Interviewer: The starting design is an 89-residue minibinder against an MxaD family protein from Cytophagales.

The binder's sequence is: RVIYSEMSREEAREFRREMREEFRDSLRDLLEEVREEGDMDSARRVFRRYARNNNSFALMALAMYLEGMDDDELKEALKKLEKILKEME

The target's sequence is: MKKSEQTVELNINATPEAAWEVIGAVTGVEKWLGAMIKGSRVEGQNRFCTIDGGVEFREDILKIDNENMEFKYGIPEQPMMPVDNIIGSMKVSKGTDGKAVVRWHWTFDVAEENEAQAKEMLAGAGNVGIKGIEELIASQVTA

Structure prediction before any mutation:
């Protein structure tokens, strides 16, 4: 077992404030990451995310910083990837064009033979998720 | 309501194994279909189909990501995925 990490960072066609409204709400993950997450709910200091089969995994809500637009969470164990002790961080900042830059960073424990798979799964999930945030915001403006 | 961390060790291990197998099998099928294509635009049509319909939700997300790559990025990503599949088998 070793510690590893992955980062996805995308500039999206939305304001930092709109992006943070989605991320900082903590609930509603299924609205922008529905390929993987079928439902989400908050109970106390935990978020529960539903995956295929009606199974939930528990996340620890570690930090919601509205001033710095940063959300941090922990997933000690989950069945989707061959990793444990995920610490996820989503940060919104303002790009040079004035639009949102969304950075999603993970650290995790992984066996060396599984590291490449885990990093690719997270790259996919992160890209699809951040694009999903952009699409969700766009749909709310035109609806 | 079933929470993963509240499963028995045996149930949790089996569920994680099942999810890994679904991803592996879907990845194998995806890469086999891509090998049969003669160009990257045809490969992207395969990715689009998998992005909409697959037993592995993680693979669906990956397929969406692959569809958006340029040719150079895609060639490199496909090499990584072939290696990953080999390691999973």
């Amino acid at each position: 077992m070793k510690k590893s990490e992955q980062t996805v960072e995308l500039n999206i066609n939305a304001t930092p404030e709109a992006a943070w409204e989605v991320i900082g709400a903590v609930t509603g993950v299924e609205k922008w990451l529905g390929a993987m997450i079928k439902g989400s709910r908050v109970e106390g200091q935990n978020r529960f995310c539903t995956i295929d089969g009606g199974v939930e995994f528990r996340e620890d809500i570690l930090k919601i910083d509205n001033e710095n637009m940063e959300f941090k969470y922990g997933i000690p164990e989950q069945p989707m990837m061959p990793v444990d002790n995920i610490i996820g961080s989503m940060k919104v900042s303002k790009g040079t064009d004035g639009k949102a830059v969304v950075r999603w960073h993970w650290t995790f424990d992984v066996a060396e033979e599984n590291e490449a798979q885990a990093k690719e799964m997270l790259a996919g999930a992160g890209n699809v998720g951040i694009k999903g945030i952009e699409e969700l915001i766009a749909s709310q403006v035109t609806a | 309501r079933v929470i993963y961390s509240e499963m028995s060790r045996e149930e949790a291990r089996e569920f994680r194994r099942e999810m890994r197998e679904e991803f592996r099998d879907s990845l194998r099928d995806l890469l086999e279909e891509v090998r049969e294509e003669g160009d990257m635009d045809s490969a992207r049509r395969v990715f689009r189909r998998y992005a909409r319909n697959n037993n592995s939700f993680a693979l669906m997300a990956l397929a969406m990501y692959l569809e958006g790559m340029d040719d150079d990025e895609l060639k490199e990503a496909l090499k990584k995925l072939e290696k990953i599949l080999k390691e999973m088998e």

How does the binder sit?

Designer: Its opening loop pairs backbone to backbone with target Glu56. Helix 1 lies over target Ile51 and Pro79, helix 3 reaches from target Met36 to Val128, and helix 4 follows the target helix around Glu120. These structures, and every effect on binding, come from computation rather than experiment. Each variant is built on the best design so far, the template.

Interviewer: What does methionine 60 to arginine do?

Designer: It is expected to enhance affinity, and becomes the template. Met60 has no stable partner, whereas arginine forms a salt bridge with target Asp52 and a hydrogen bond to the backbone of target Ala35. Those bonds seem to outweigh repulsion from target Lys38 nearby.

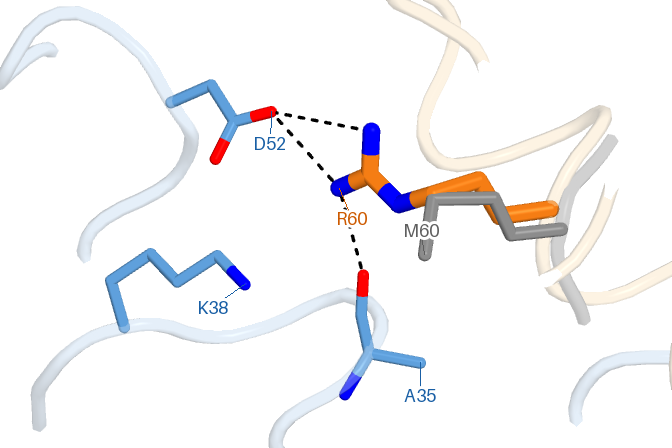
Methionine 60 to arginine, with the old side chain gray, the new one orange, and target Ala35, Lys38 and Asp52 blue. Only one of the repeated predictions is pictured each time, with dashes for its possible hydrogen bonds; only those that persist from model to model count as bonds in the text.

Interviewer: And lysine 80 to methionine?

Designer: Computed binding goes down sharply. A neutral side chain cannot keep the salt bridge to target Glu120, and binder Ile84 also leaves target Ala116. The charge pair probably helps seat helix 4.

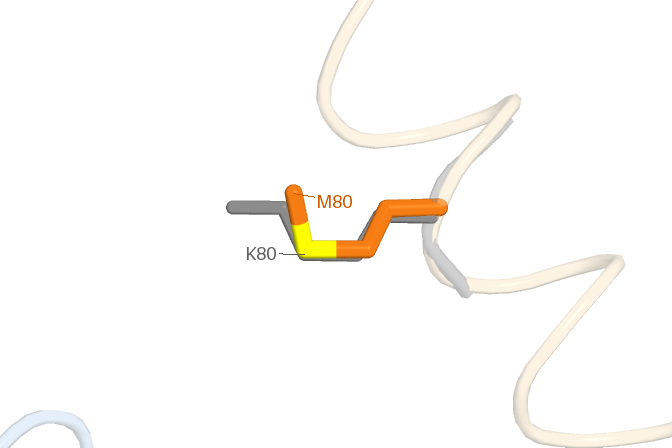
Lysine 80 to methionine, with the old binder laid onto the new pose.

Interviewer: What about phenylalanine 57 to leucine?

Designer: It scores about level with the template, so Phe57 stays. Leucine still rests against target Met36 and Ile51 but misses target Met80, suggesting that this contact adds little here.

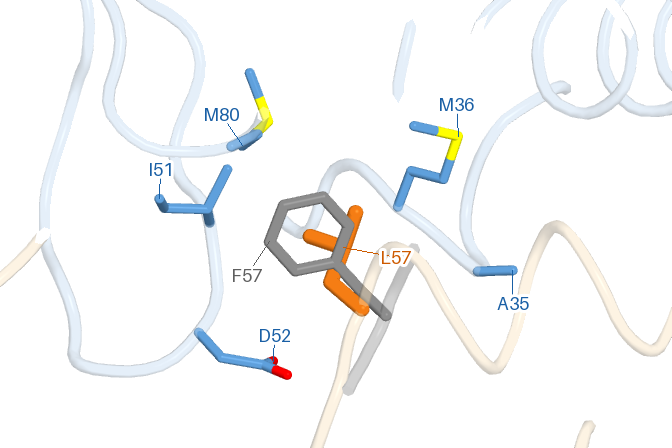
Phenylalanine 57 to leucine, beside target Met36, Ile51 and Met80.

Interviewer: Suppose arginine 1 to histidine, phenylalanine 57 to histidine and tyrosine 65 to leucine come together.

Designer: That variant scores far below the template. His1 hydrogen-bonds to target Glu56, His57 does so to target Asp52 and the Met36 backbone, and Leu65 keeps the tyrosine's partners. The contacts don't explain the drop, though burying a polar histidine among greasy side chains may be costly.

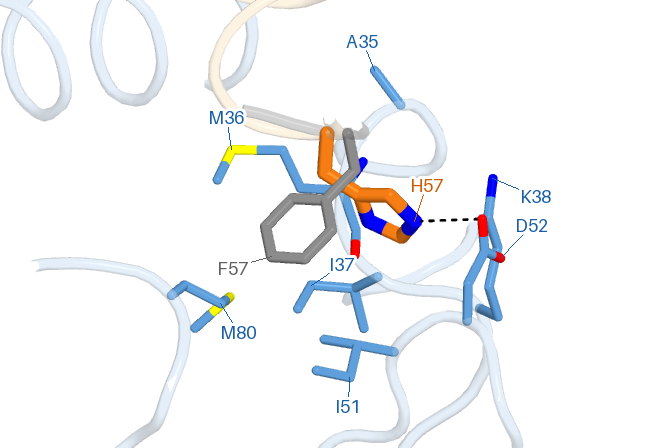
Phenylalanine 57 to histidine, among target Met36, Ile51, Asp52 and Met80.

Interviewer: How about arginine 16 to threonine, isoleucine 84 to valine and methionine 88 to tyrosine?

Designer: The model makes this much less likely to bind. Arg16's salt bridge to target Asp84 goes, along with its hydrogen bonds to the backbone of target Gln78 and Val83. The binder sits differently, with Thr16 on target Ala35, and Val84 and Tyr88 on target Gly53 and Asp52 in place of the helix around Gln117. No single edit can be blamed.

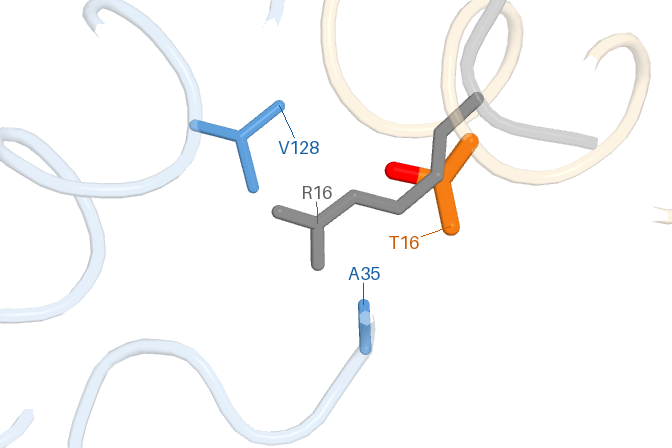
Arginine 16 to threonine, with target Ala35 and Val128 and the old binder laid onto the new pose.

Interviewer: What happens with tyrosine 4 to leucine?

Designer: Computed binding falls steeply. Tyr4 pairs with the backbone of target Glu56 and lies against target Glu77, Gln78 and Pro79. With leucine, the model cannot place the binder reliably, so a broad, flat ring may be what settles this loop.

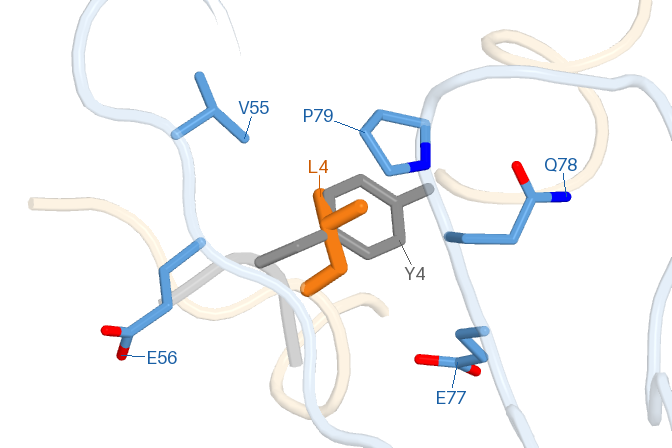
Tyrosine 4 to leucine, near target Glu56, Glu77, Gln78 and Pro79.

Interviewer: And methionine 19 to leucine, arginine 60 to methionine and glutamate 87 to lysine?

Designer: Together they are expected to reduce affinity. Met60 touches target Ala35 but gives up arginine's polar bonds, and binder residues 19 and 57 both lose target Ile51. Lys87, like the glutamate, only grazes the target. Undoing the earlier gain at 60 is a likely contributor.

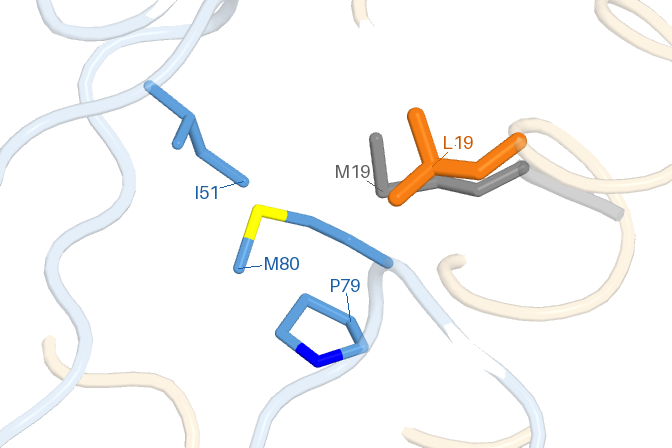
Methionine 19 to leucine, beside target Ile51, Pro79 and Met80.

Interviewer: What of valine 2 to arginine, arginine 60 to histidine and tyrosine 65 to isoleucine?

Designer: The variant scores well below the template, a large loss. Arg2 keeps the backbone pairing, but His60 lacks the bridge to target Asp52, and Ile65 trades target Ala123, Gly124 and Asn127 for Glu120. Packing on target Ile51 and Met36 thins too, so the cost may be shared.

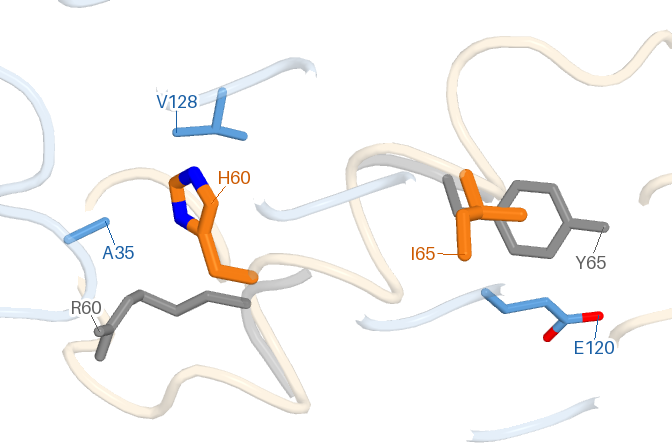
Tyrosine 65 to isoleucine and arginine 60 to histidine, with target Ala35, Glu120 and Val128 and the old binder laid onto the new pose.

Interviewer: Take serine 5 to glutamine, methionine 7 to leucine and arginine 60 to glutamine.

Designer: Computed binding goes down. Ser5 hydrogen-bonds to target Arg58, while Gln5 reaches the backbones of both Arg58 and Glu77. However, Leu7 comes off target Val55, and Gln60 merely leans on target Ala35, with no salt bridge. Those losses plausibly outweigh the new bonds.

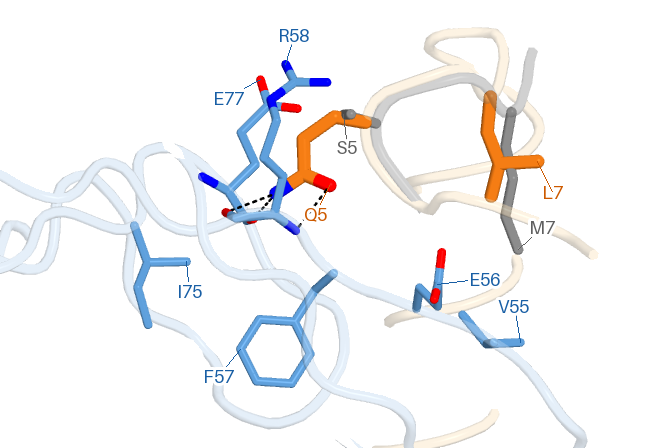
Serine 5 to glutamine and methionine 7 to leucine, near target Val55, Arg58 and Glu77.

Interviewer: How do valine 2 to methionine, isoleucine 3 to tyrosine and methionine 7 to threonine fare?

Designer: They are expected to reduce affinity greatly. The original residues meet target Glu56, Phe48 and Val55, respectively. With all three replaced, the binder's placement becomes uncertain, again suggesting that this loop helps position it.

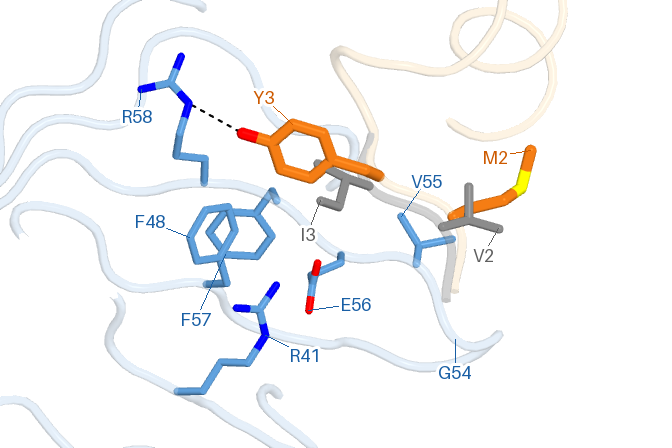
Isoleucine 3 to tyrosine and valine 2 to methionine, near target Phe48, Val55 and Glu56.

Interviewer: What does lysine 80 to aspartate do?

Designer: It is less likely to bind, by the model. The bridge to target Glu120 disappears, and binder Ile84 and Met88 leave target Gln117. Like charges may repel, yet neutral methionine fares worse, so the missing bridge is the better common explanation. New contacts from binder Phe57 to target Asp52 and binder Met64 to target Ala35 may cushion the loss.

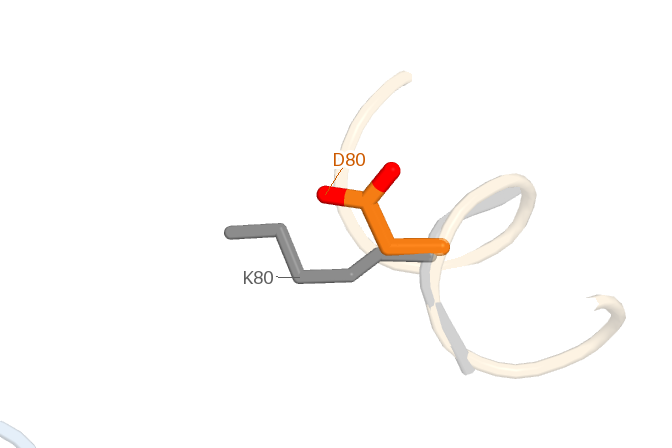
Lysine 80 to aspartate, with the old binder laid onto the new pose.

Interviewer: And isoleucine 3 to arginine, tyrosine 4 to phenylalanine and tyrosine 65 to arginine?

Designer: Computed binding drops a long way, despite new salt bridges from Arg3 to target Glu56 and Arg65 to target Glu120. Phe4 keeps the tyrosine's contacts. Arg3, though, abandons target Phe48 and approaches the target's positive Arg41, while binder Met19 loses its packing. Added charge pairs apparently cannot cover those costs.

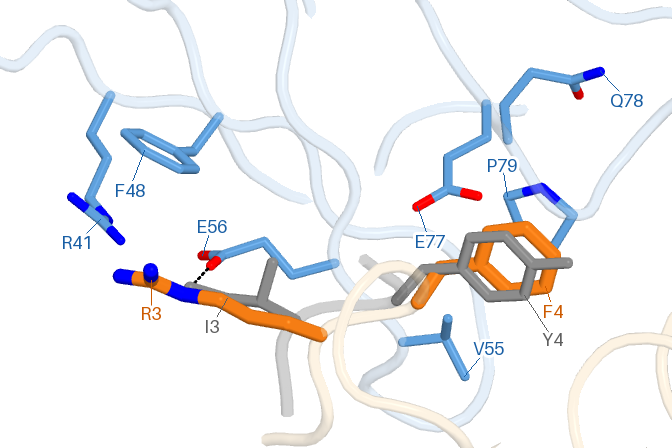
Tyrosine 4 to phenylalanine and isoleucine 3 to arginine, with target Arg41, Phe48, Glu56 and Pro79.

Interviewer: What about methionine 7 to tyrosine, phenylalanine 57 to leucine and arginine 60 to lysine?

Designer: This scores far below the template. Tyr7 loses target Val55, and Lys60, although positive, makes no bridge to target Asp52. Binder Phe15 and Met19 also leave target Ile51. Leu57 alone changes little, so suspicion falls on the other edits or the combination.

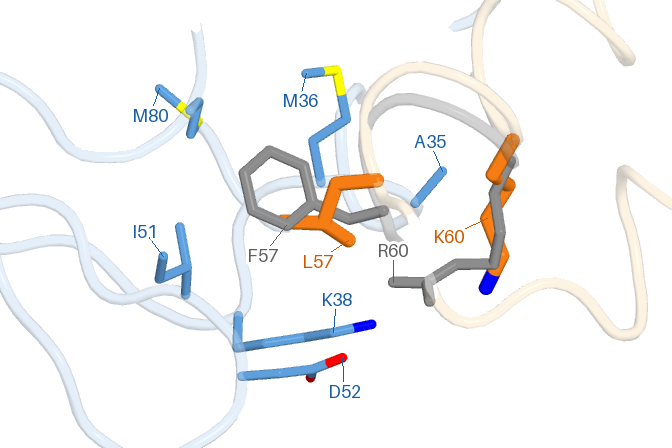
Phenylalanine 57 to leucine and arginine 60 to lysine, near target Ala35, Met36, Ile51 and Asp52.

Interviewer: What happens with alanine 12 to arginine?

Designer: Computed binding goes up, and Arg12 joins Arg60 in the template. Alanine makes no lasting contact, while arginine reaches from helix 1 to form a salt bridge with target Glu77. Binder Arg16 adds a hydrogen bond to the backbone of target Met81. These gains appear to outweigh binder Met19 slipping off target Ile51 and Pro79.

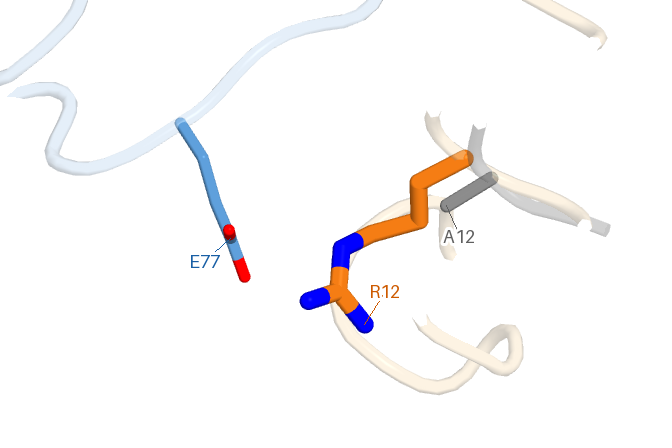
Alanine 12 to arginine, beside target Glu77.

Interviewer: And tyrosine 4 to phenylalanine, alanine 58 to methionine and lysine 80 to arginine?

Designer: The variant is more likely to bind, by the model, and all three edits enter the template. Phe4 and Arg80 preserve their predecessors' contacts. Where Ala58 only brushes target Met121, Met58 nestles among target Met36, Met80, Met81 and Met121. Binder Leu81 also meets target Glu120, though binder Arg16 and Arg60 each lose a hydrogen bond. Filling the methionine cluster is a plausible cause, but no variant isolates it.

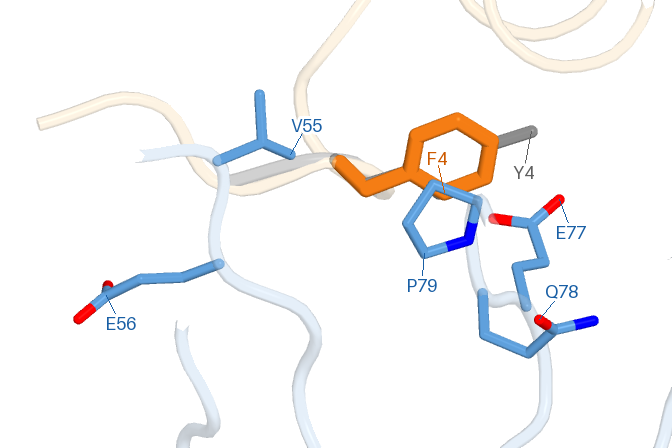
Tyrosine 4 to phenylalanine, near target Glu56, Glu77, Gln78 and Pro79.

Interviewer: How about valine 2 to arginine, arginine 12 to isoleucine and arginine 60 to glutamine?

Designer: That is expected to reduce affinity. Arg2 keeps the backbone pairing, but Ile12 and Gln60 forfeit the bridges to target Glu77 and Asp52, and binder Phe57 leaves target Ile51 and Met80. Binder Arg9 picks up target Glu77, seemingly without making up the difference.

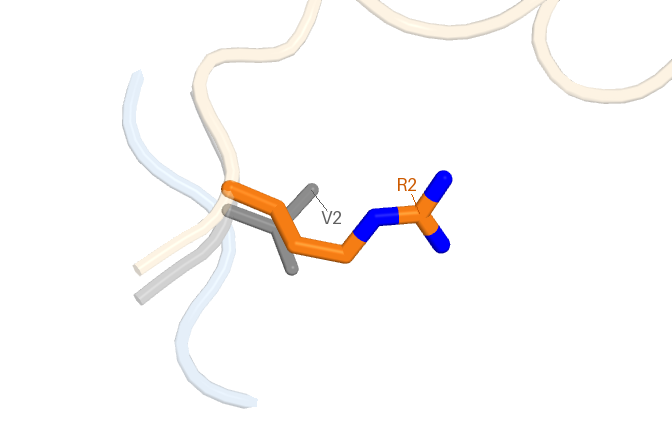
Valine 2 to arginine, in close-up.

Interviewer: What does methionine 88 to alanine do?

Designer: It scores below the template. Alanine loses methionine's contact with target Gln117, while binder Ile84 leaves target Glu120 and binder Ala61 leaves target Met36. Despite gains elsewhere, including binder Phe23 meeting Gln117, this end of helix 4 seems to benefit from a longer side chain.

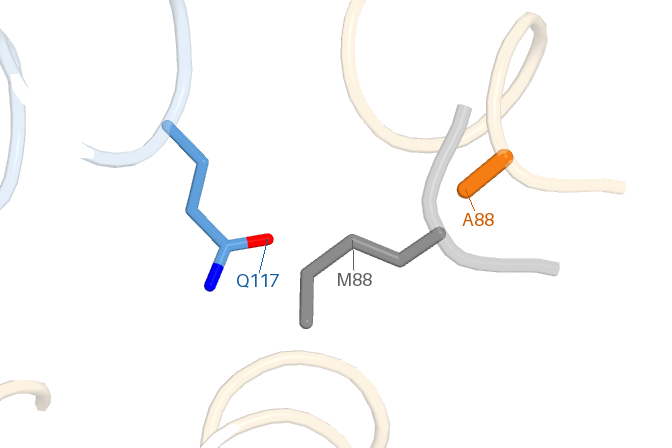
Methionine 88 to alanine, beside target Gln117.

Interviewer: And methionine 19 to phenylalanine?

Designer: Computed binding is about unchanged, so Met19 stays. It only skims target Pro79, whereas the ring lies against target Ile51, Pro79 and Met80. But binder Phe15 loses its hold on Ile51 and Pro79, so one ring may simply displace another.

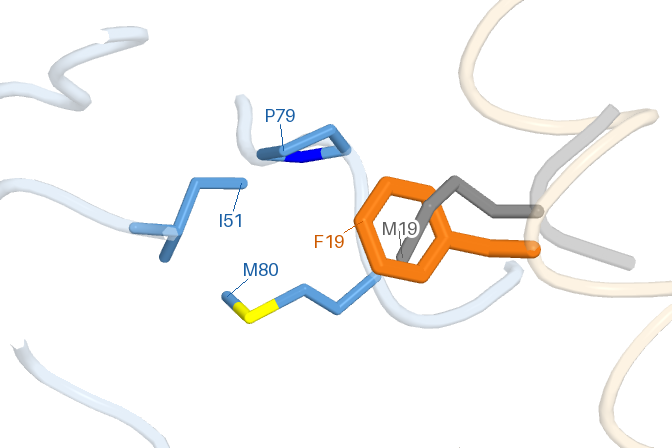
Methionine 19 to phenylalanine, beside target Ile51, Pro79 and Met80.

Interviewer: What about valine 2 to arginine by itself?

Designer: It scores about the same, and the template keeps Val2. Either residue bonds to target Glu56 through the backbone, which probably makes the side chain secondary. The earlier losses involving Arg2 therefore more likely come from its companion edits.

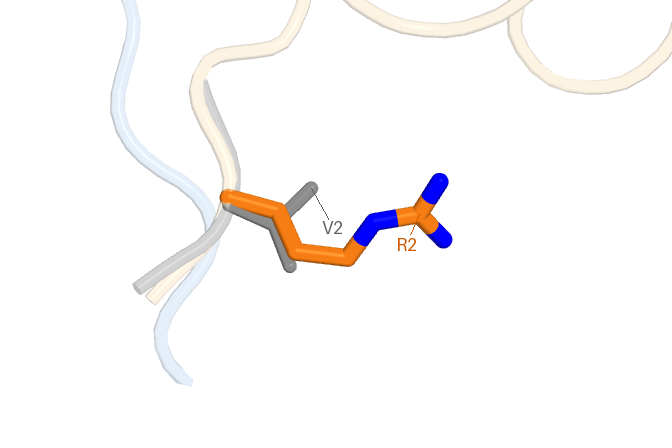
Valine 2 to arginine, seen close up.

Interviewer: Which design comes out best overall?

Designer: The one carrying Phe4, Arg12, Met58, Arg60 and Arg80. It scores far above the start, with a confidently predicted interface.

Its sequence is: RVIFSEMSREERREFRREMREEFRDSLRDLLEEVREEGDMDSARRVFRRYARNNNSFMLRALAMYLEGMDDDELKEALKRLEKILKEME

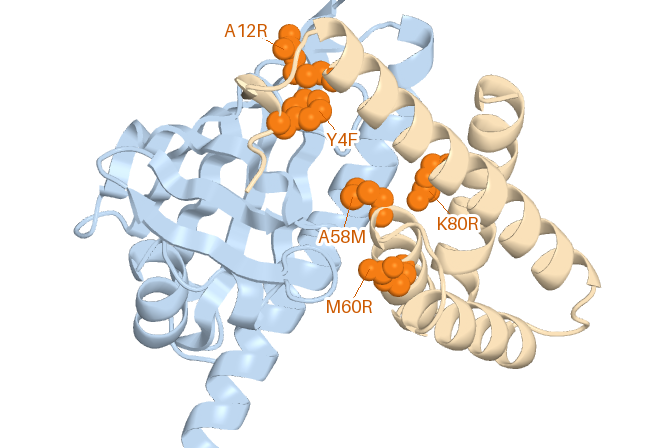
The final complex, with the target pale blue, the binder pale orange and the changed side chains as orange spheres.

Interviewer: So what does this target want from a binder?

Designer: The predictions favor hydrophobic packing supported by well-placed positive charges. Binder arginines at 12, 16 and 60 pair with target Glu77, Asp84 and Asp52, and lysine or arginine at 80 pairs with target Glu120. The binder's opening loop does best pairing with the target Glu56 backbone, with Ile3 on target Phe48 and an aromatic residue at 4 against target Pro79.

They also favor nonpolar side chains at binder 15, 57 and 58 over target Ile51 and the methionine cluster, with binder Tyr65, Ile84 and Met88 along the target helix. Binder positions 2 and 19 show some latitude.

The predictions argue against removing the positive charge at 80, replacing Arg60, dropping the ring at 4 or trimming 88 to alanine. New polar bonds look like a poor trade when they cost existing packing.